Scientist: The target is large ribosomal subunit protein bL12 from the Terrabacteria group, possibly just one domain of it: MTKEQIIEAVKNMTVLELNELVKAIEEEFGVTAAAPVVVAGGAAAGAEAAAEKTEFDVILADAGAQKIKVIKVVREITGLGLKEAKDLVDNTPKPIKEGIAKEEAEEIKAALEEAGAKVEIK

The starting nanobody, numbered sequentially along its chain, is: QVQLQESGGGLVEAGGSLRLSCLGSGLTSRLLRRGWFRQAPGKEREFVASISRFSDDTNYADSVKGRFTISRDNAKNTVYLQMSSLKPEDTAVYYCAGESLYRGLVWGQGTQVTVSS

Colleague: Every structure and every effect on binding discussed here is a computed prediction, and none is measured.

Scientist: The first trial puts asparagine in place of Ser52 in the binder's CDR2. The serine hydrogen-bonds to the target's Glu76, including its backbone. What happens?

Colleague: The variant ranks far lower, and no reliable binding pose emerges. Asparagine can also form hydrogen bonds, but its bulkier amide probably cannot sit where the small hydroxyl does.

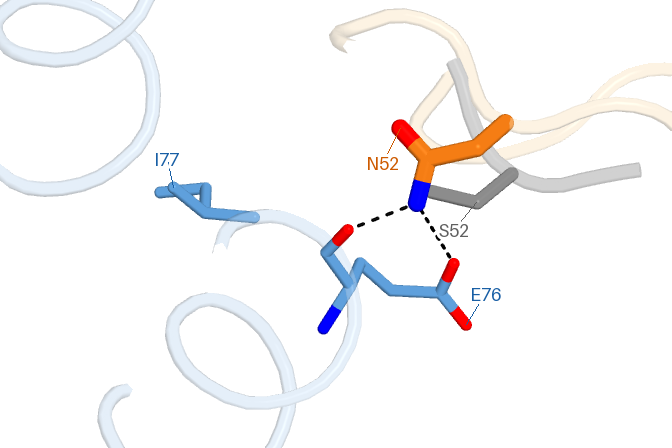
Asparagine in place of Ser52, near target Glu76 and Ile77; close-ups show the old side chain in gray, the new one in orange and target residues in blue. The close-ups each come from a single predicted structure, whose polar contacts are dashed; the text goes by what most predictions agree on, which may be fewer bonds.

Scientist: What about arginine in place of Ser29 in CDR1, together with proline in place of Phe54 in CDR2? Ser29 has no stable contact, while Phe54 lies against the target's Glu76, Ile77, Glu107, Ile108 and Ala111.

Colleague: The pair is predicted to impair binding severely, leaving the binder's placement uncertain. Losing a broad aromatic contact and constraining the loop is a plausible cause, but the two substitutions cannot be judged separately.

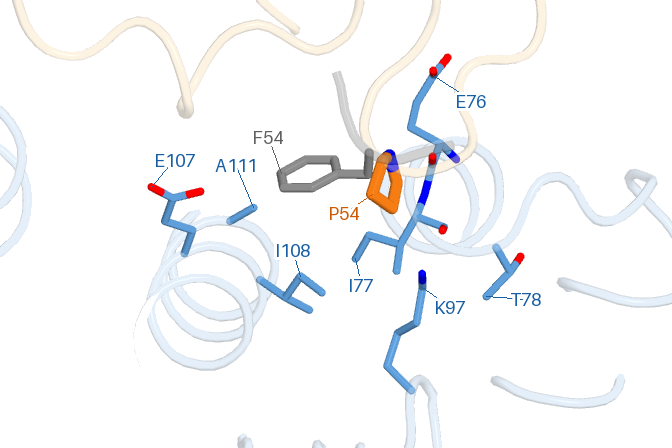
Proline in place of Phe54, overlaid on the earlier pose, with target residues including Ile77, Ile108 and Ala111.

Scientist: In CDR1, Leu32 rests against Lys72, Val73 and Glu76 on a target helix. How does histidine in place of Leu32 fare?

Colleague: It ranks far below the starting design, with no dependable pose. A flat, polar ring may be a poor match for valine and the hydrocarbon stretches of the lysine and glutamate.

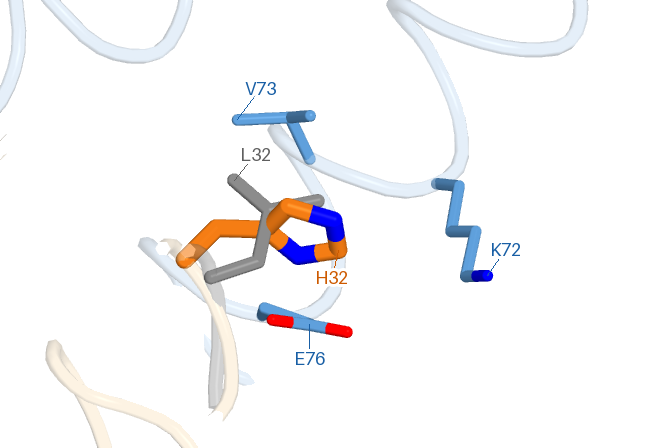
Histidine in place of Leu32, with target Lys72, Val73 and Glu76.

Scientist: And asparagine in place of Leu32, facing those same residues?

Colleague: That is also predicted to be highly damaging, and again the complex is poorly defined. Asparagine is not far from leucine in shape, so the two results suggest that this position needs nonpolar character.

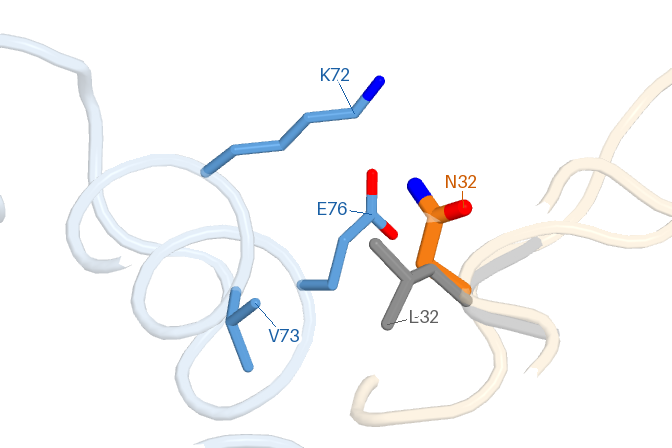
Asparagine in place of Leu32, overlaid on the earlier pose beside target Lys72, Val73 and Glu76.

Scientist: Another trial combines alanine in place of Thr58 in CDR2 with asparagine in place of Tyr102 in CDR3. Thr58 makes no lasting contact. Tyr102 leans on the target's Lys69 and Glu114 and hydrogen-bonds to the Glu114 backbone.

Colleague: This design ranks higher and becomes the current lead, carrying both substitutions. The pose shifts, and Asn102 hydrogen-bonds to Lys69 and Glu114, while Ala58 has no steady contact either. A compact amide may suit those charged neighbours, though neither substitution can take the credit alone.

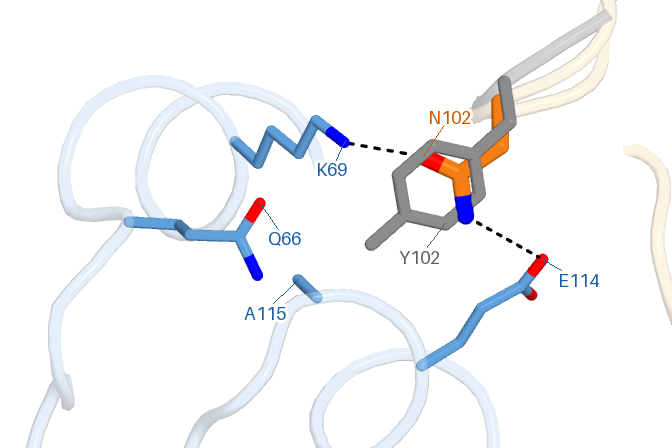
Asparagine in place of Tyr102, with target Gln66, Lys69, Glu114 and Ala115.

Scientist: On that design, what about tryptophan in place of Leu101 and histidine in place of Asn102? Leu101, in CDR3, nestles against the target's Lys69, Val73, Glu114 and Ala115, and Asn102 has the hydrogen bonds you just described.

Colleague: Together they rank far below the current lead, and the prediction finds no convincing pose. Tryptophan may crowd the leucine's space, or histidine may disrupt the hydrogen bonds; this trial cannot distinguish the two.

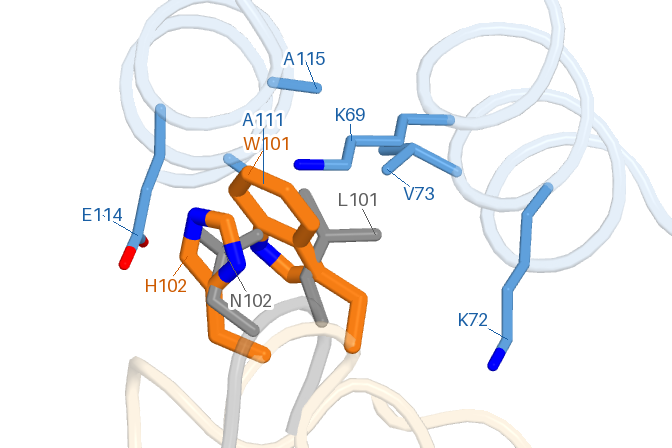
Tryptophan in place of Leu101 and histidine in place of Asn102, with target residues including Lys69, Val73, Glu114 and Ala115.

Scientist: The binder's Gly104, also in CDR3, has no regular contact with the target. What does proline in place of Gly104 do?

Colleague: It is predicted to improve binding and joins the current lead. The contacts do not explain why: proline makes no steady contact, Leu32 loses the target's Lys72, and Asn102 loses its hydrogen bond to Glu114. Proline restricts the backbone, so it might hold the loop in a useful shape.

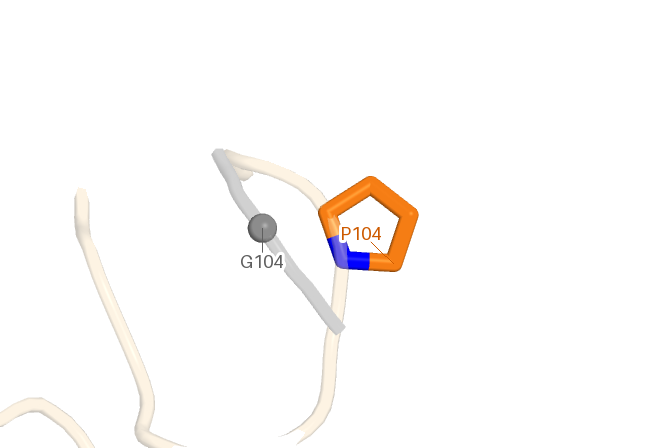
Proline in place of the binder's Gly104, with the old binder overlaid on the new pose and no target residue near enough to draw.

Scientist: Back in CDR2, Ser55 hydrogen-bonds to the backbone of the target's Glu76. How about valine in place of Ser55?

Colleague: Valine ranks much lower. It touches the target's Thr78 but makes no hydrogen bond to Glu76, and the neighbouring Phe54 loses contact with Glu107. The branched side chain probably keeps the loop from settling against the end of the helix.

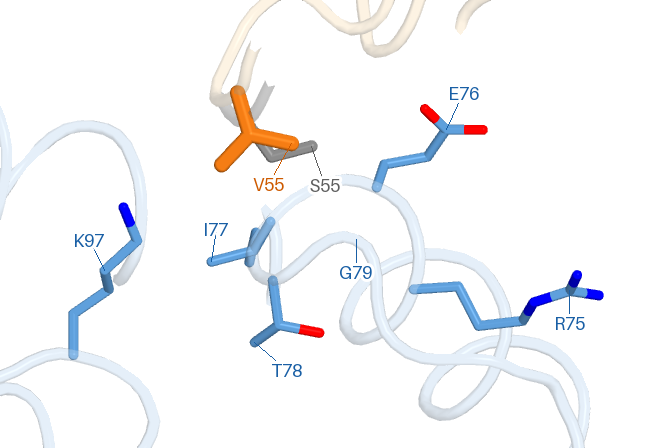
Valine in place of Ser55, with target residues including Glu76, Ile77 and Thr78.

Scientist: Suppose the only substitution is phenylalanine in place of Leu101, where leucine meets the target's Lys69, Val73, Glu114 and Ala115.

Colleague: The prediction is a severe loss of binding, with no trustworthy pose. Both side chains are hydrophobic, so shape is the likelier problem. A rigid ring may not fit between the target's helices, which would also be consistent with the earlier variant containing tryptophan here.

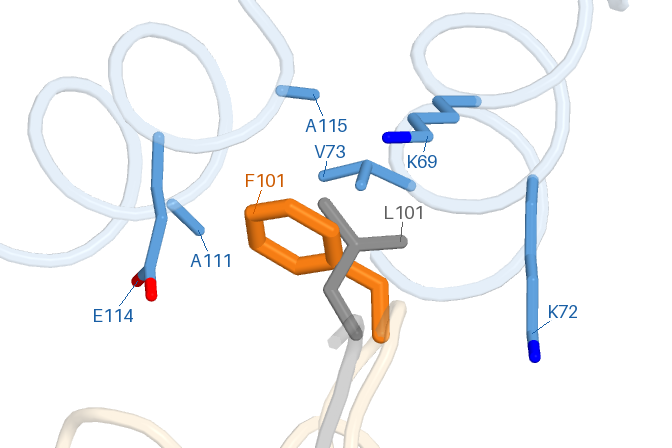
Phenylalanine in place of Leu101, with target residues including Lys69, Val73, Glu114 and Ala115.

Scientist: What about tryptophan in place of Phe54? In the current lead, the phenylalanine covers the target's Glu76, Ile77, Glu107, Ile108 and Ala111, and a backbone hydrogen bond links it to Lys97.

Colleague: Tryptophan is predicted to be advantageous and is carried forward. It keeps those contacts, reaches the target's Glu104 and adds a hydrogen bond to Glu107. Its larger ring and NH donor seem well suited to a hydrophobic patch edged with glutamates. Elsewhere, Ser55 now bonds to Glu76 through its own backbone instead of its side chain, and Leu32 loses contact with Val73.

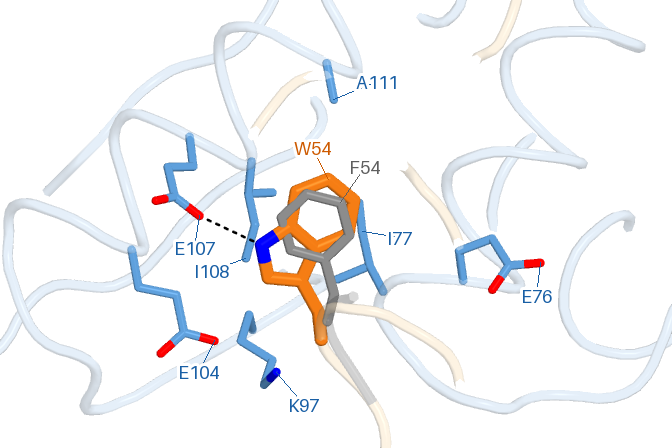
Tryptophan in place of Phe54, with target residues including Ile77, Glu104, Glu107 and Ile108.

Scientist: Arg33 in CDR1 lies along the target's Glu76 and forms a salt bridge with it. What happens with serine in place of Arg33?

Colleague: It ranks lower than the current lead. Serine only grazes Glu76, the salt bridge is gone, and the binder's Ser52 loses its hydrogen bond to that glutamate's backbone. Arginine's reach and positive charge probably help organize the contacts around Glu76.

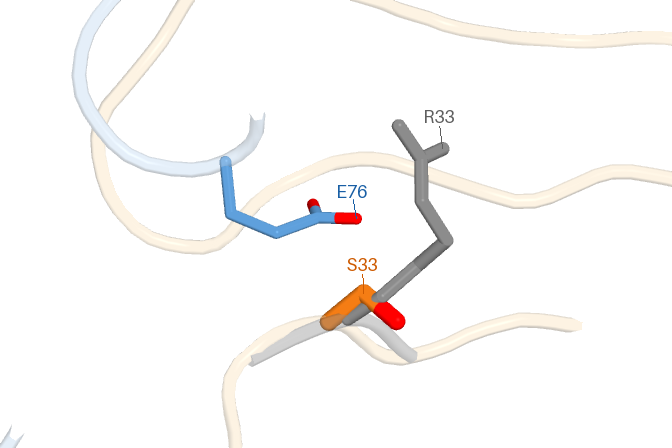
Serine in place of Arg33, beside target Glu76.

Scientist: And glutamine in place of Ser55, which is now linked backbone to backbone with the target's Glu76?

Colleague: That is predicted to impair binding greatly. Glutamine hydrogen-bonds to the backbone of the target's Ile77 and touches Ile77, Thr78 and Gly79, but the pose shifts and the Glu76 link disappears. Trp54 also loses its hydrogen bonds to Lys97 and Glu107 and its contact with the target's Glu104. The new contacts apparently do not make up for disturbing the tryptophan.

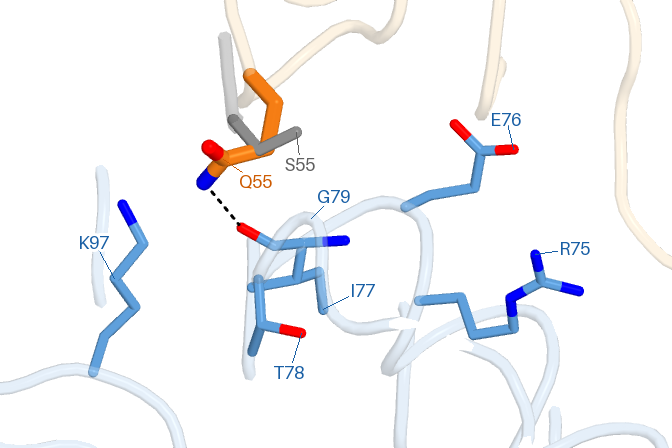
Glutamine in place of Ser55, with target residues including Glu76, Ile77, Thr78 and Gly79.

Scientist: How does glutamate in place of Ser52 fare? The serine still hydrogen-bonds to both the side chain and the backbone of the target's Glu76.

Colleague: It ranks far lower, and no clear pose is found. A negative charge beside Glu76 is likely unfavorable, but neutral asparagine was also highly damaging, so lack of room may be the shared cause.

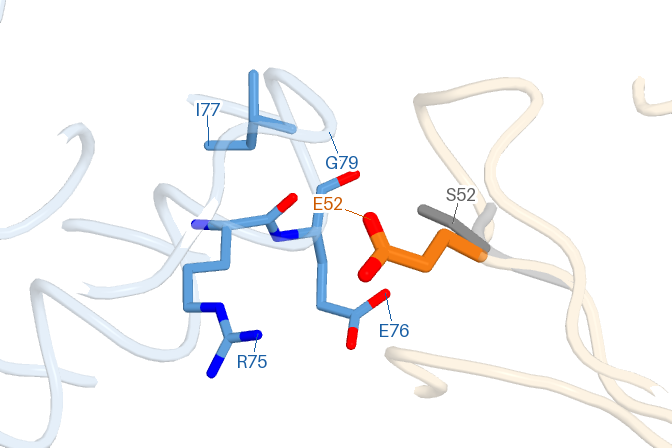
Glutamate in place of Ser52, overlaid on the earlier pose with target Arg75, Glu76, Ile77 and Gly79.

Scientist: In CDR3, Asn102 hydrogen-bonds to the target's Lys69. What about glutamate in place of Asn102?

Colleague: It is predicted to be tolerated, ranking about level, so the current lead keeps asparagine. Glutamate forms a salt bridge with Lys69. The cost of stripping water from a charge, or the proximity of the target's Glu114, may offset that attraction.

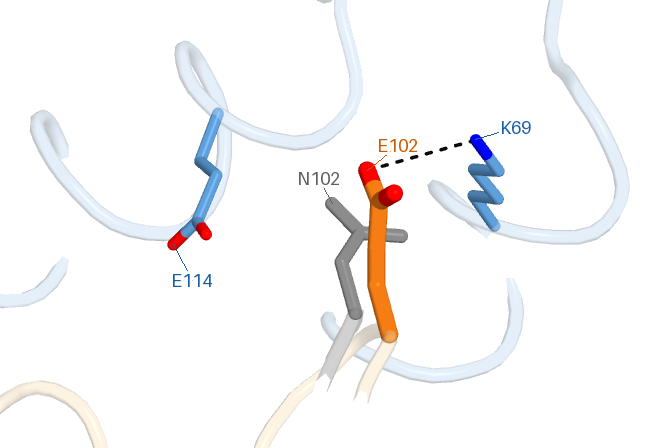
Glutamate in place of Asn102, with target Lys69 and Glu114.

Scientist: What about threonine in place of Ser55, again at the backbone link to the target's Glu76?

Colleague: Threonine is predicted to be very damaging. Like valine, it touches the target's Thr78 and loses the Glu76 bond. Trp54 also gives up its hydrogen bond to Lys97 and its hold on Glu107. Keeping a hydroxyl is not enough, and since valine, glutamine and threonine are all larger than serine, tight space is the simplest inference.

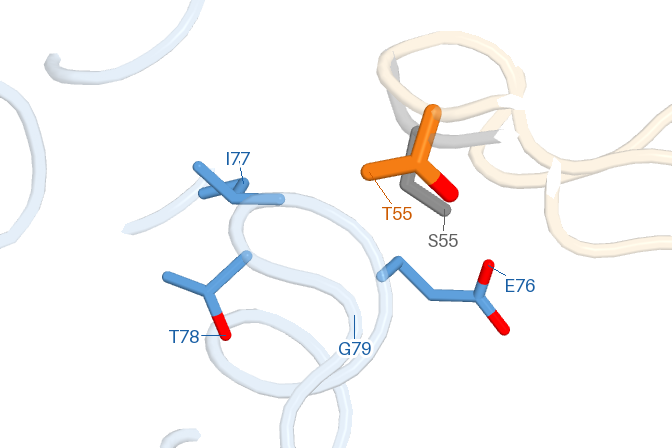
Threonine in place of Ser55, with the old binder overlaid on the new pose near target Glu76, Ile77, Thr78 and Gly79.

Scientist: Leu101 still sits against the target's Lys69, Val73, Glu114 and Ala115. How does methionine in place of Leu101 compare?

Colleague: It ranks lower, though the drop is smaller than with phenylalanine. Methionine keeps Lys69, Glu114 and Ala115 but misses Val73. Its flexible chain can probably adapt where a ring cannot, yet fills the space less well than branched leucine.

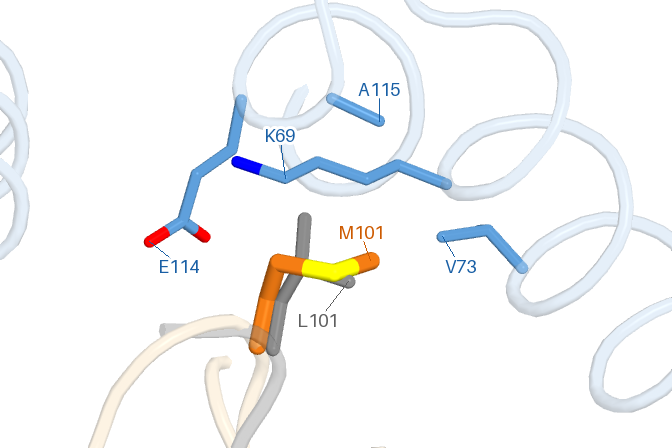
Methionine in place of Leu101, with the old binder overlaid on the new pose near target Lys69, Val73, Glu114 and Ala115.

Scientist: And tyrosine in place of Trp54? The tryptophan spans the target's Glu76, Ile77, Glu104, Glu107, Ile108 and Ala111, with a hydrogen bond to Glu107 and a backbone one to Lys97.

Colleague: Tyrosine is predicted to impair binding, so tryptophan stays. It retains the Lys97 bond but packs only against Ile77 and Ile108, and the Glu107 bond is lost. Ser55 returns to bonding Glu76 through its side chain. The smaller ring seems to cover less of the patch, and its hydroxyl does not stand in for tryptophan's NH.

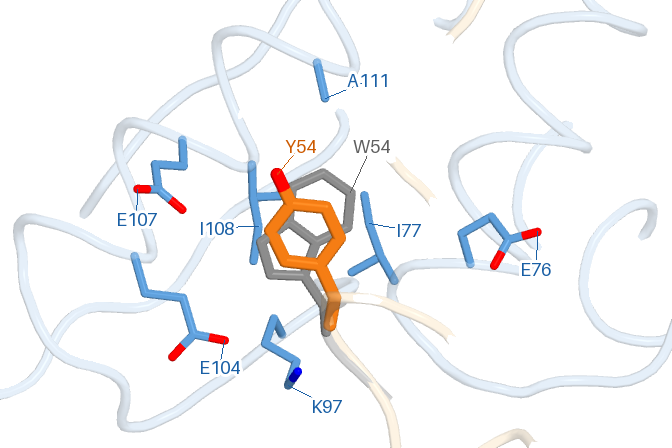
Tyrosine in place of Trp54, with target residues including Ile77, Lys97, Glu107 and Ile108.

Scientist: Which design is best overall?

Colleague: The one with tryptophan in place of Phe54, alanine in place of Thr58, asparagine in place of Tyr102 and proline in place of Gly104. It ranks far higher than the start, and its interface is confidently predicted. Its sequence is: QVQLQESGGGLVEAGGSLRLSCLGSGLTSRLLRRGWFRQAPGKEREFVASISRWSDDANYADSVKGRFTISRDNAKNTVYLQMSSLKPEDTAVYYCAGESLNRPLVWGQGTQVTVSS

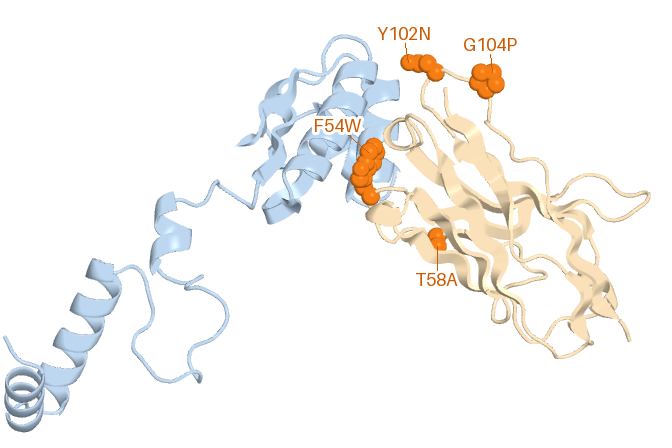
The whole final complex, with the target in pale blue, the binder in pale orange and side chains that differ from the start as orange spheres.

Scientist: So what does this target want from a binder?

Colleague: The predictions favor a close fit around the target's Glu76, with nonpolar Leu32, positively charged Arg33, and small serines at binder positions 52 and 55. At position 54 they favor tryptophan, which covers the target's Ile77, Ile108 and Ala111 and hydrogen-bonds to Glu107. The binder's Arg53 and Glu99 add salt bridges to Glu107 and Lys72, though neither was varied.

In CDR3, the predictions favor leucine at 101 against the target's Val73 and Ala115, asparagine or glutamate at 102 facing Lys69, and proline at 104, which may act through loop shape. They argue against polar residues at 32, losing the arginine at 33, larger side chains at 52 or 55, smaller rings at 54, and aromatic rings or methionine at 101.